A single tryptophan marks this binding site, sitting in a loop beside a valine and a proline, with helices and a scattering of acidic side chains nearby. It belongs to the plasmid maintenance system killer protein of Terriglobus roseus.

Target sequence: MTWARLAINCAAAEQVNLSLTRVALHATVEGVIGSFRHAGLEKFFKSGSKAGIQPAHASRLELQLGVLNAAEGPEDMAVPGWKLHALQGKLRGHYAVSVNGNWRMVFAFDGTDAILVDYSDYH

Starting nanobody: EVQLVESGGGLVQAGGSLGLSCSASGLTDNILYMGWYRQAPGKQREFVARIILEVIRKYADTVKGRFTISRDNAKNTVYLQMNSLKPEDTAVYYCSSGDLGRSRYWGQGTLVTVSS

Predicted structure:
């Protein structure tokens, strides 16, 4: 019973496994967030600590991270009002959604996994 | 805990229609998405349709234009209307969901058989 679930969890990435216990071993491939560029955002995602983010963004970031963690590609982030768009130049292959004001969440995909997730003020 | 219960599966002739439903029990308030996958005999489970935050509807290319996902005013129930059914749509259809707490849930499946 619980061992079958633990075996599923053991196949998931070790640190992600603590947060995403059933994803990797179902009969289907589902996306996860595989890496962060922003340490404060990563800490917020993994533990709920707001120390490394603006606290006023917490509810929005929690929602956006929740959807991103389940996303299998950038189009899953095309929520009205989030202003999803592809980035250019050095960030080609990355996408951004609006958090609040000039703040953006930035990410790319490696297959169905979100990677290099970042959170920054655009000017 | 959260349980997903599919219903509406059955036998239908090619060209026909069938509606599936999926309800979540266990009173979760923070569902981010609900959707459908299917698994034909001898094949891997594949994505069919998903609704995210009640606004984004995504479909597999193989069902686009024939299937419609929707969600009722009861926010924990999702429907899949399947039209112009083909024998290749024969599969066990599974409901899937995920919440803000990053838990993911699967139903036990409902069999849809499309006869030629």
């Amino acid at each position: 019973m619980t061992w079958a679930r633990l075996a599923i969890n053991c196949a998931a990435a070790e640190q992600v496994n603590l947060s995403l216990t059933r994803v990797a071993l179902h009969a289907t491939v589902e996306g996860v967030i595989g890496s962060f560029r922003h340490a404060g955002l990563e800490k917020f995602f993994k533990s709920g600590s707001k120390a490394g983010i603006q606290p006023a963004h917490a509810s929005r970031l929690e929602l956006q991270l929740g959807v991103l963690n389940a996303a299998e590609g950038p189009e899953d982030m095309a929520v009205p009002g989030w202003k999803l768009h592809a980035l250019q130049g050095k960030l080609r292959g990355h996408y951004a959604v609006s958090v609040n004001g000039n703040w953006r969440m930035v990410f790319a995909f490696d297959g169905t996994d979100a990677i290099l997730v970042d959170y920054s003020d655009y000017h | 805990e959260v349980q997903l219960v599919e219903s509406g599966g059955g036998l239908v002739q090619a060209g026909g229609s069938l509606g599936l439903s999926c309800s979540a029990s266990g009173l979760t308030d923070n569902i981010l998405y609900m959707g459908w996958y299917r698994q034909a005999p001898g094949k891997q489970r594949e994505f069919v349709a998903r609704i995210i935050l009640e606004v984004i509807r995504k479909y597999a290319d193989t069902v686009k234009g024939r299937f419609t996902i929707s969600r009722d005013n009861a926010k924990n129930t999702v429907y899949l209307q399947m039209n112009s059914l083909k024998p290749e749509d024969t599969a066990v259809y599974y409901c899937s969901s995920g919440d803000l707490g990053r838990s993911r849930y699967w139903g036990q499946g409902t069999l849809v058989t499309v006869s030629s």

Residues are numbered sequentially along each chain, without an antibody numbering scheme. All structures and effects described here came from computation, and none was tested in the lab.

In the starting model, the nanobody's CDR2 lay across the target's Val67, Asp76 and the loop from Ala78 to Trp82. CDR1 touched the target's Gly66 and Ala70, while CDR3 reached Glu62, Phe45 and Leu20. Each variant was compared with the parent sequence, meaning the best design up to that point.

Mutating Arg102 to Pro in CDR3 was predicted to destabilize the complex. The arginine had packed against the target's Leu20 and Phe45 and hydrogen-bonded to the Phe45 backbone. Proline lacks that reach and donates no hydrogen bond, which may be why no reliable binding pose emerged.

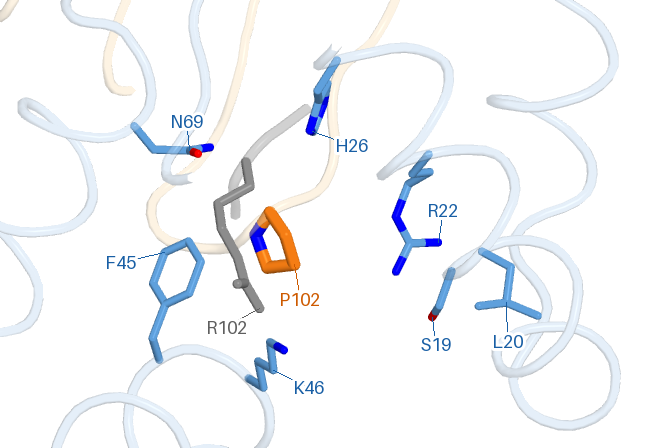
Arg102 to Pro near the target's Leu20 and Phe45, with the old side chain in gray, the new one in orange and target residues in blue. In every panel, a dashed line is a polar contact in that particular model; a bond that most other predictions lack is treated as absent in the text.

Leu32 to Ser in CDR1, together with Ile52 to Phe in CDR2, was predicted to be strongly deleterious. The leucine had rested on the target's Gly66, and the isoleucine on Val67 and Asp76. The variant could not be placed with confidence, and either lost nonpolar surface at 32 or added bulk at 52 could have been responsible.

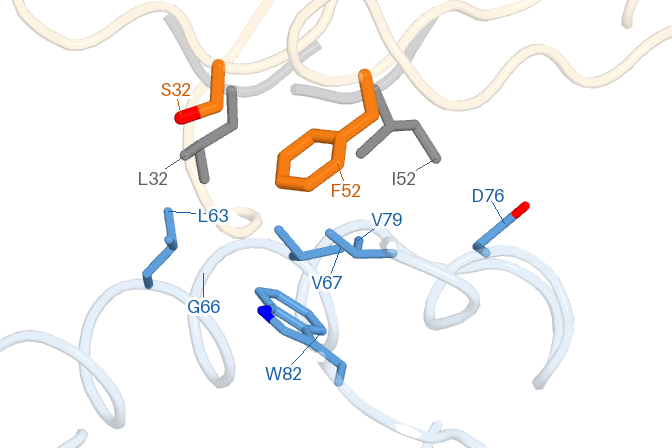
Leu32 to Ser and Ile52 to Phe, overlaid on the parent pose near the target's Gly66, Val67 and Asp76.

Combining Ile56 to Asn in CDR2 with Arg104 to Thr in CDR3 was predicted to destabilize the complex severely. Ile56 had covered the target's Ala78 and Val79, whereas Arg104 only grazed Asn69 and Ala70. A small amide may cover that nonpolar patch poorly, although the pose was uncertain and neither mutation was isolated.

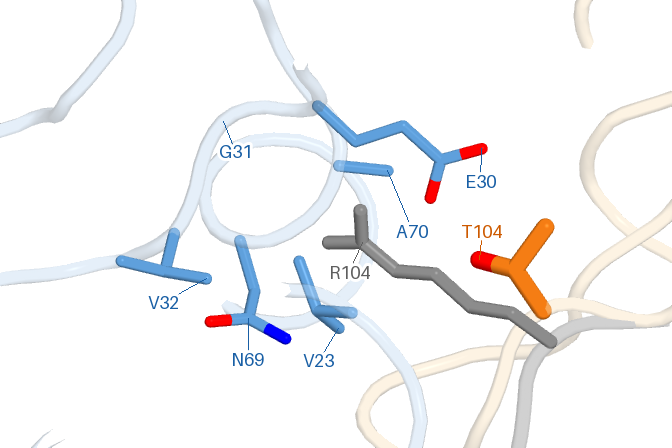
Arg104 to Thr, overlaid on the parent pose near the target's Glu30, Asn69 and Ala70.

For Tyr33 to Trp in CDR1 plus Ile52 to His, the prediction was also strongly deleterious. Tyr33 had lain against the target's Ala70, close to where Ile52 met Val67. Both mutations changed the shape presented to this short stretch of the target, and the model found no convincing arrangement.

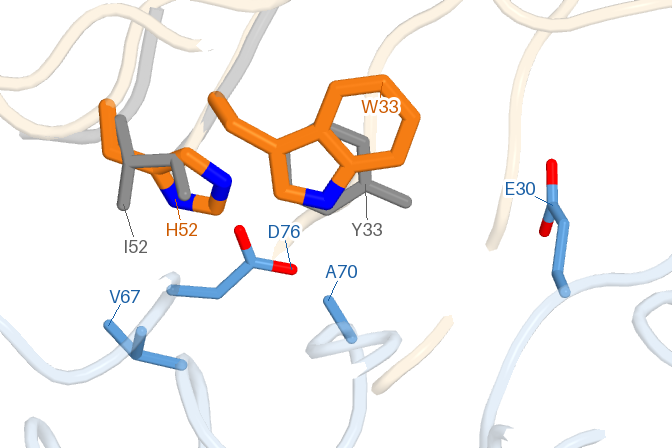
Tyr33 to Trp and Ile52 to His, overlaid on the parent pose near the target's Val67, Ala70 and Asp76.

Arg102 to Glu with Arg104 to Leu was predicted to destabilize the complex greatly, leaving no dependable pose. The pair stripped positive charge from CDR3 and added negative charge near an acidic surface. Glutamate's side chain also could not donate a hydrogen bond to the target's Phe45 backbone, another possible cost.

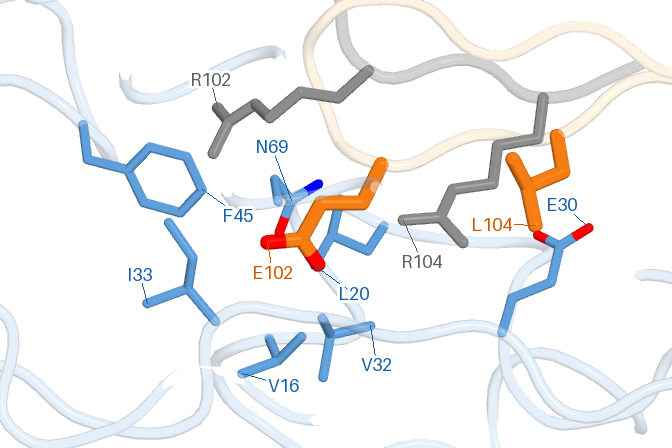
Arg102 to Glu and Arg104 to Leu, overlaid on the parent pose near the target's Leu20, Glu30 and Phe45.

A variant carrying Ile52 to Pro and, in CDR3, Tyr105 to Pro was predicted to be highly deleterious. Ile52 had packed on the target's Val67 and Asp76, while Tyr105 had no consistent contact. Proline restricts the backbone, so either mutation might have distorted its loop and left the docking unresolved.

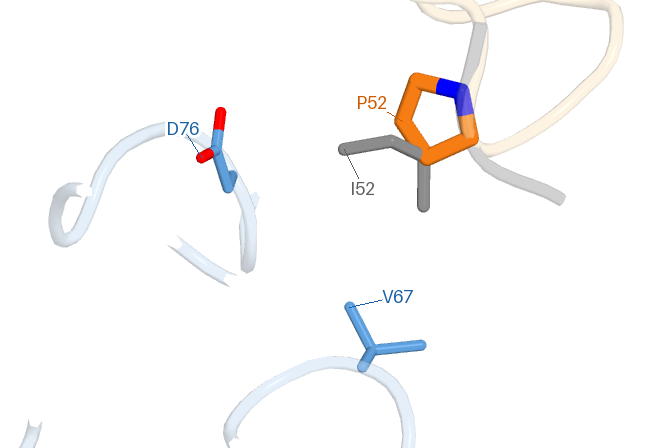
Ile52 to Pro, overlaid on the parent pose beside the target's Val67 and Asp76.

On its own, Ile56 to Tyr was predicted to destabilize the complex sharply. Isoleucine had fitted against the target's Ala78 and Val79, and the long phenol side chain may have been too large there. Without a trustworthy pose, that remained an inference.

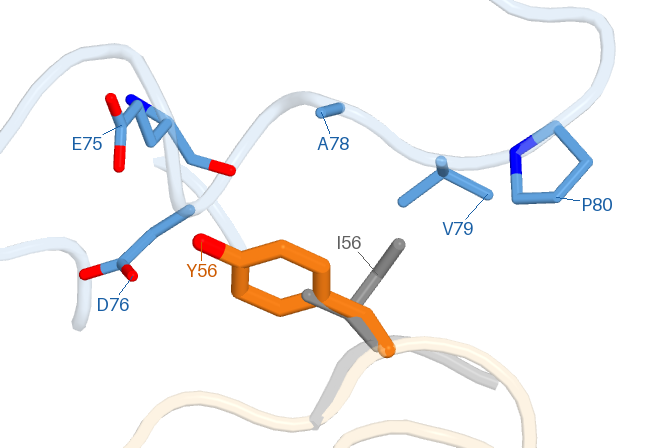
Ile56 to Tyr, overlaid on the parent pose near the target's Asp76, Ala78 and Val79.

Two CDR3 mutations, Leu100 to Tyr and Arg104 to Gln, were together predicted to be very deleterious. Leu100 had leaned on the target's helical Glu62, where a rigid ring might fit less easily. The variant had no well-defined pose, and the effects of the two mutations could not be separated.

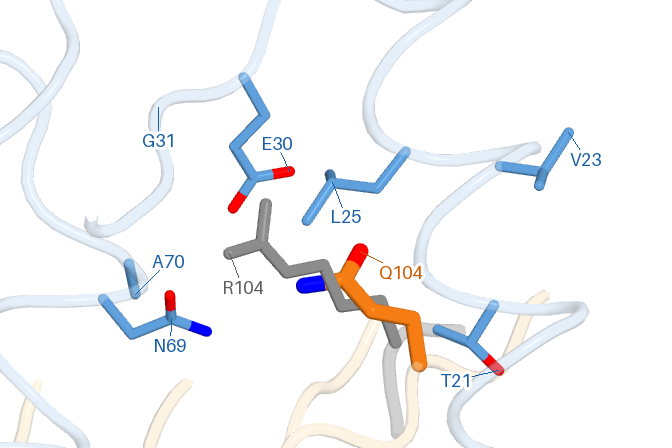
Arg104 to Gln near the target's Glu30, Asn69 and Ala70.

Arg104 to Ile alone was predicted to be roughly neutral. The nanobody shifted, and light contact with the target's Asn69 and Ala70 gave way to equally light contact with Val23, Ala24 and Leu25. This suggested that the parent sequence depended little on Arg104, and it was kept unchanged.

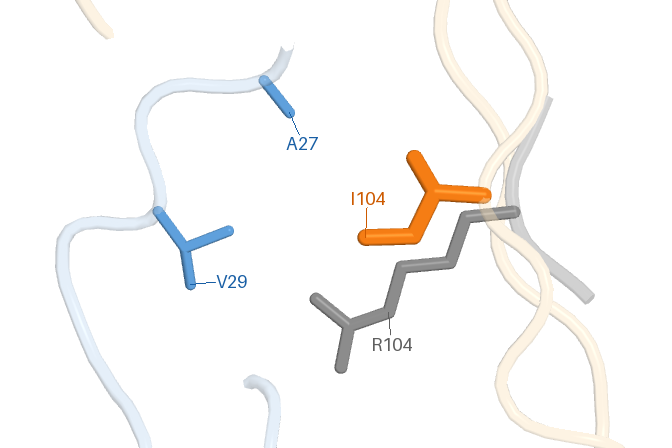
Arg104 to Ile near the target's Ala27 and Val29, with the parent nanobody overlaid on the new pose.

Replacing Tyr33 with Leu was predicted to destabilize the complex. The flat ring had packed on the target's Ala70, and the branched replacement gave no credible pose. Hydrophobicity alone was apparently not enough at this position.

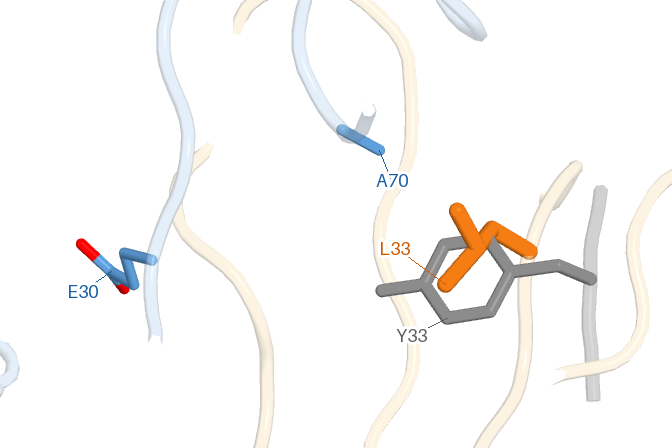
Tyr33 to Leu near the target's Glu30 and Ala70.

Tyr33 to His was likewise predicted to be deleterious, with the docking again uncertain. Histidine kept a ring available for the target's Ala70, but a smaller, more polar one. Tyrosine's size or its hydroxyl may therefore have mattered.

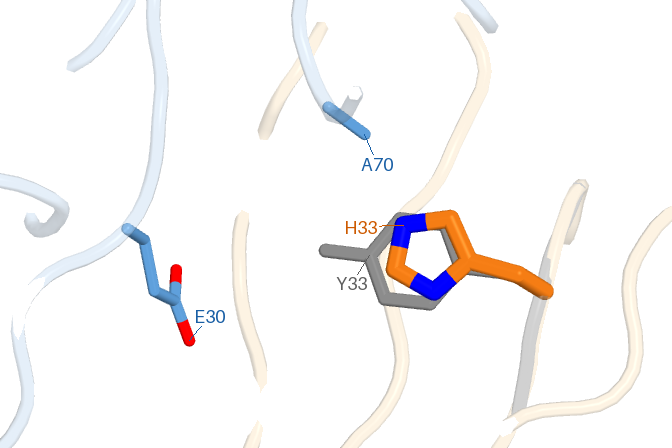
Tyr33 to His, overlaid on the parent pose near the target's Glu30 and Ala70.

Pairing Lys58 to Ile in CDR2 with Arg104 to Thr was predicted to destabilize the complex. Lys58 had packed against the target's Asp76 and formed a salt bridge with it, which isoleucine cannot do. That loss was a plausible cause, but the pose was unclear and the threonine could have contributed.

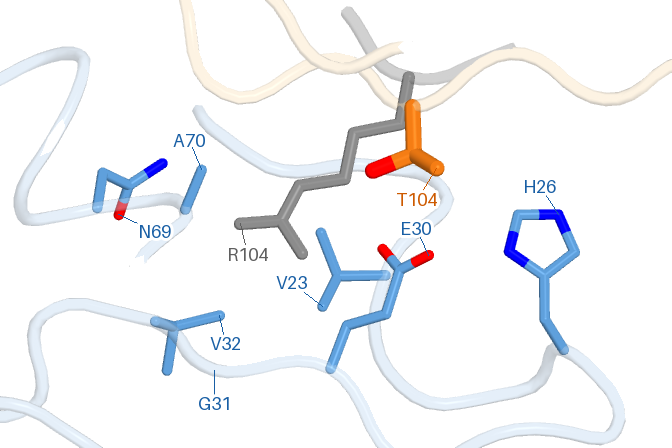
Arg104 to Thr, overlaid on the parent pose near the target's Gly31, Asn69 and Ala70.

Arg50 to Leu in CDR2, accompanied by Tyr105 to Met, was predicted to be severely deleterious and yielded no reliable pose. Arg50 had formed a salt bridge with the target's Glu72, while Tyr105 lacked a steady partner. The missing charge was the more obvious suspect, though it was not examined alone.

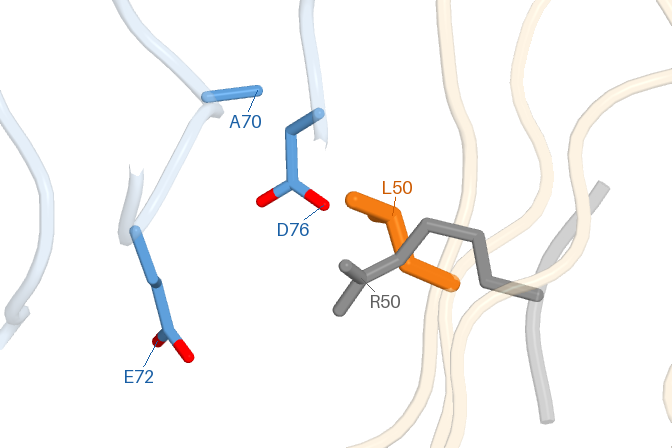
Arg50 to Leu near the target's Ala70, Glu72 and Asp76.

Ile56 to His was predicted to stabilize the complex greatly. Histidine kept the packing on the target's Ala78 and Val79, extended it to Asp76 and hydrogen-bonded to the backbone of Glu75. Its compact ring seemed to combine packing with a well-placed donor in a way that asparagine and tyrosine may not have managed.

The nanobody also shifted. Its Tyr33 gained a hydrogen bond to the target's Glu30, and its framework Tyr37 settled against Val29 and Glu30. This variant became the parent sequence.

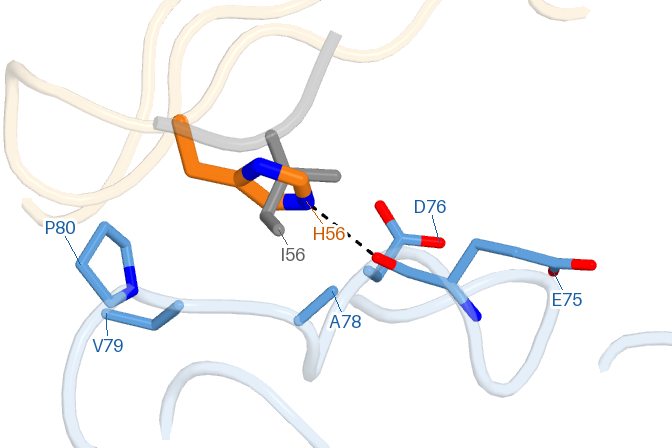
Ile56 to His beside the target's Glu75, Asp76, Ala78 and Val79.

On that background, Val55 to Thr in CDR2 with Gly98 to Thr in CDR3 was predicted to be strongly deleterious. Thr55 still packed on the target's Pro80, and Thr98 reached Ala70, where glycine had made no lasting contact. As the pose moved, the nanobody's Leu53 gained packing on the target's Leu63, but its framework Arg45 lost both packing and a hydrogen bond with His26. These mixed changes did not readily explain so large a setback.

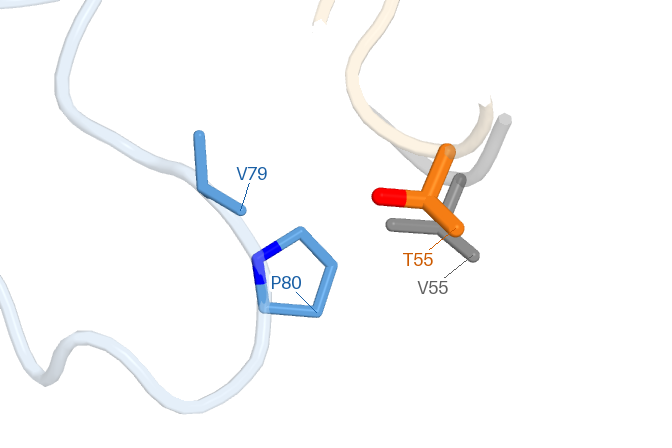
Val55 to Thr beside the target's Val79 and Pro80.

Leu32 to Val together with Ile52 to Tyr was predicted to stabilize the complex. Val32 kept the contact with the target's Gly66 and added Val67. Tyr52 preserved the packing on Val67 and Asp76 and also hydrogen-bonded to Asp76, something neither isoleucine nor phenylalanine could do with its side chain.

The pose shifted, costing the hydrogen bond from the nanobody's Arg45 to the target's His26 and the contacts of its Tyr33 and Tyr37 with Glu30. The gains presumably outweighed these losses, though neither mutation could take sole credit. Both joined His56 in the parent sequence.

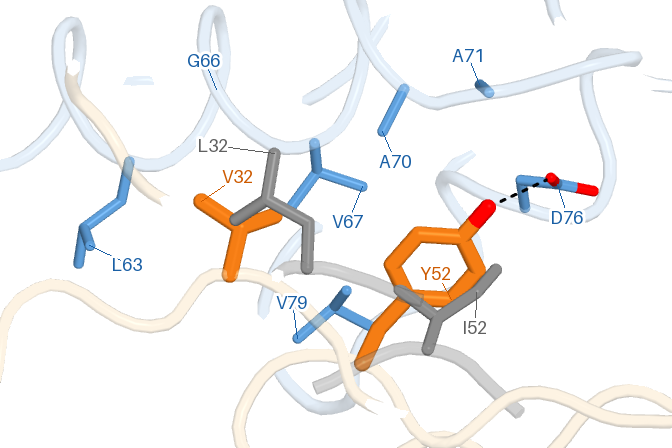
Leu32 to Val and Ile52 to Tyr near the target's Gly66, Val67 and Asp76.

In this new setting, Tyr33 to Ile was predicted to destabilize the complex severely. The tyrosine had still been resting on the target's Ala70, and without it no convincing pose was found. As with leucine, a branched chain seemed a poor substitute for the broad ring.

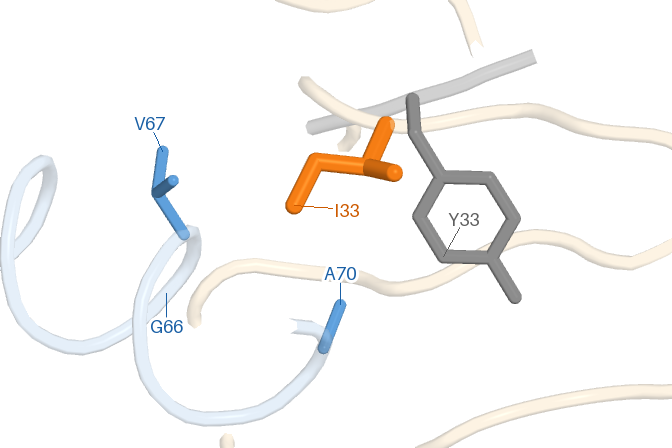
Tyr33 to Ile near the target's Gly66, Val67 and Ala70.

The best design overall thus carried Leu32 to Val, Ile52 to Tyr and Ile56 to His. It was predicted to form a far more stable complex than the starting nanobody, with a confidently modelled interface.

Final sequence: EVQLVESGGGLVQAGGSLGLSCSASGLTDNIVYMGWYRQAPGKQREFVARIYLEVHRKYADTVKGRFTISRDNAKNTVYLQMNSLKPEDTAVYYCSSGDLGRSRYWGQGTLVTVSS

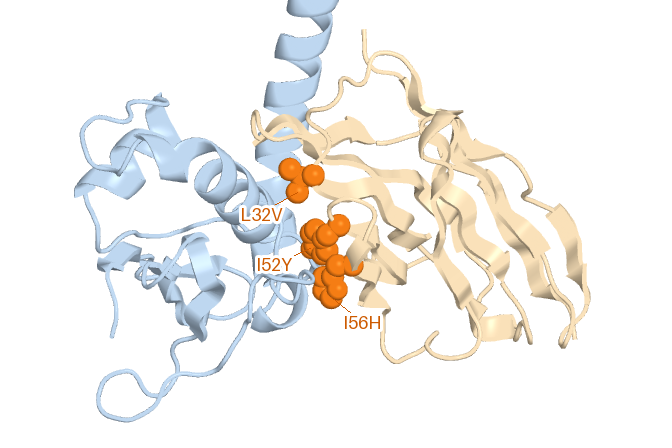
The final complex, with the target in pale blue, the nanobody in pale orange and the mutated side chains as orange spheres.

For this target, the predictions favored close packing combined with hydrogen-bond donors around its Asp76. CDR2 supplied both through a compact histidine at 56, a tyrosine at 52 and a salt-bridging lysine at 58. Beside them, the nanobody's nonpolar Leu53 and Val55 covered the target's Val67, Val79, Pro80 and Trp82. CDR1 was best served by valine at 32, introduced alongside Tyr52, and by tyrosine at 33 against the target's Ala70.

Elsewhere, the models favored keeping the nanobody's Leu100 against the target's Glu62 and Leu63, and its Arg50 and Arg102, which ended up hydrogen-bonded to the backbones of the target's Ala70 and Phe45, respectively. The nanobody's Arg104 finished in a salt bridge with the target's Glu30, although it had tolerated isoleucine earlier. The clearest things to avoid were replacing Tyr33, putting tyrosine at 56 and putting proline at 102. Paired mutations also argued, less directly, against removing the positive charges at 50 and 58.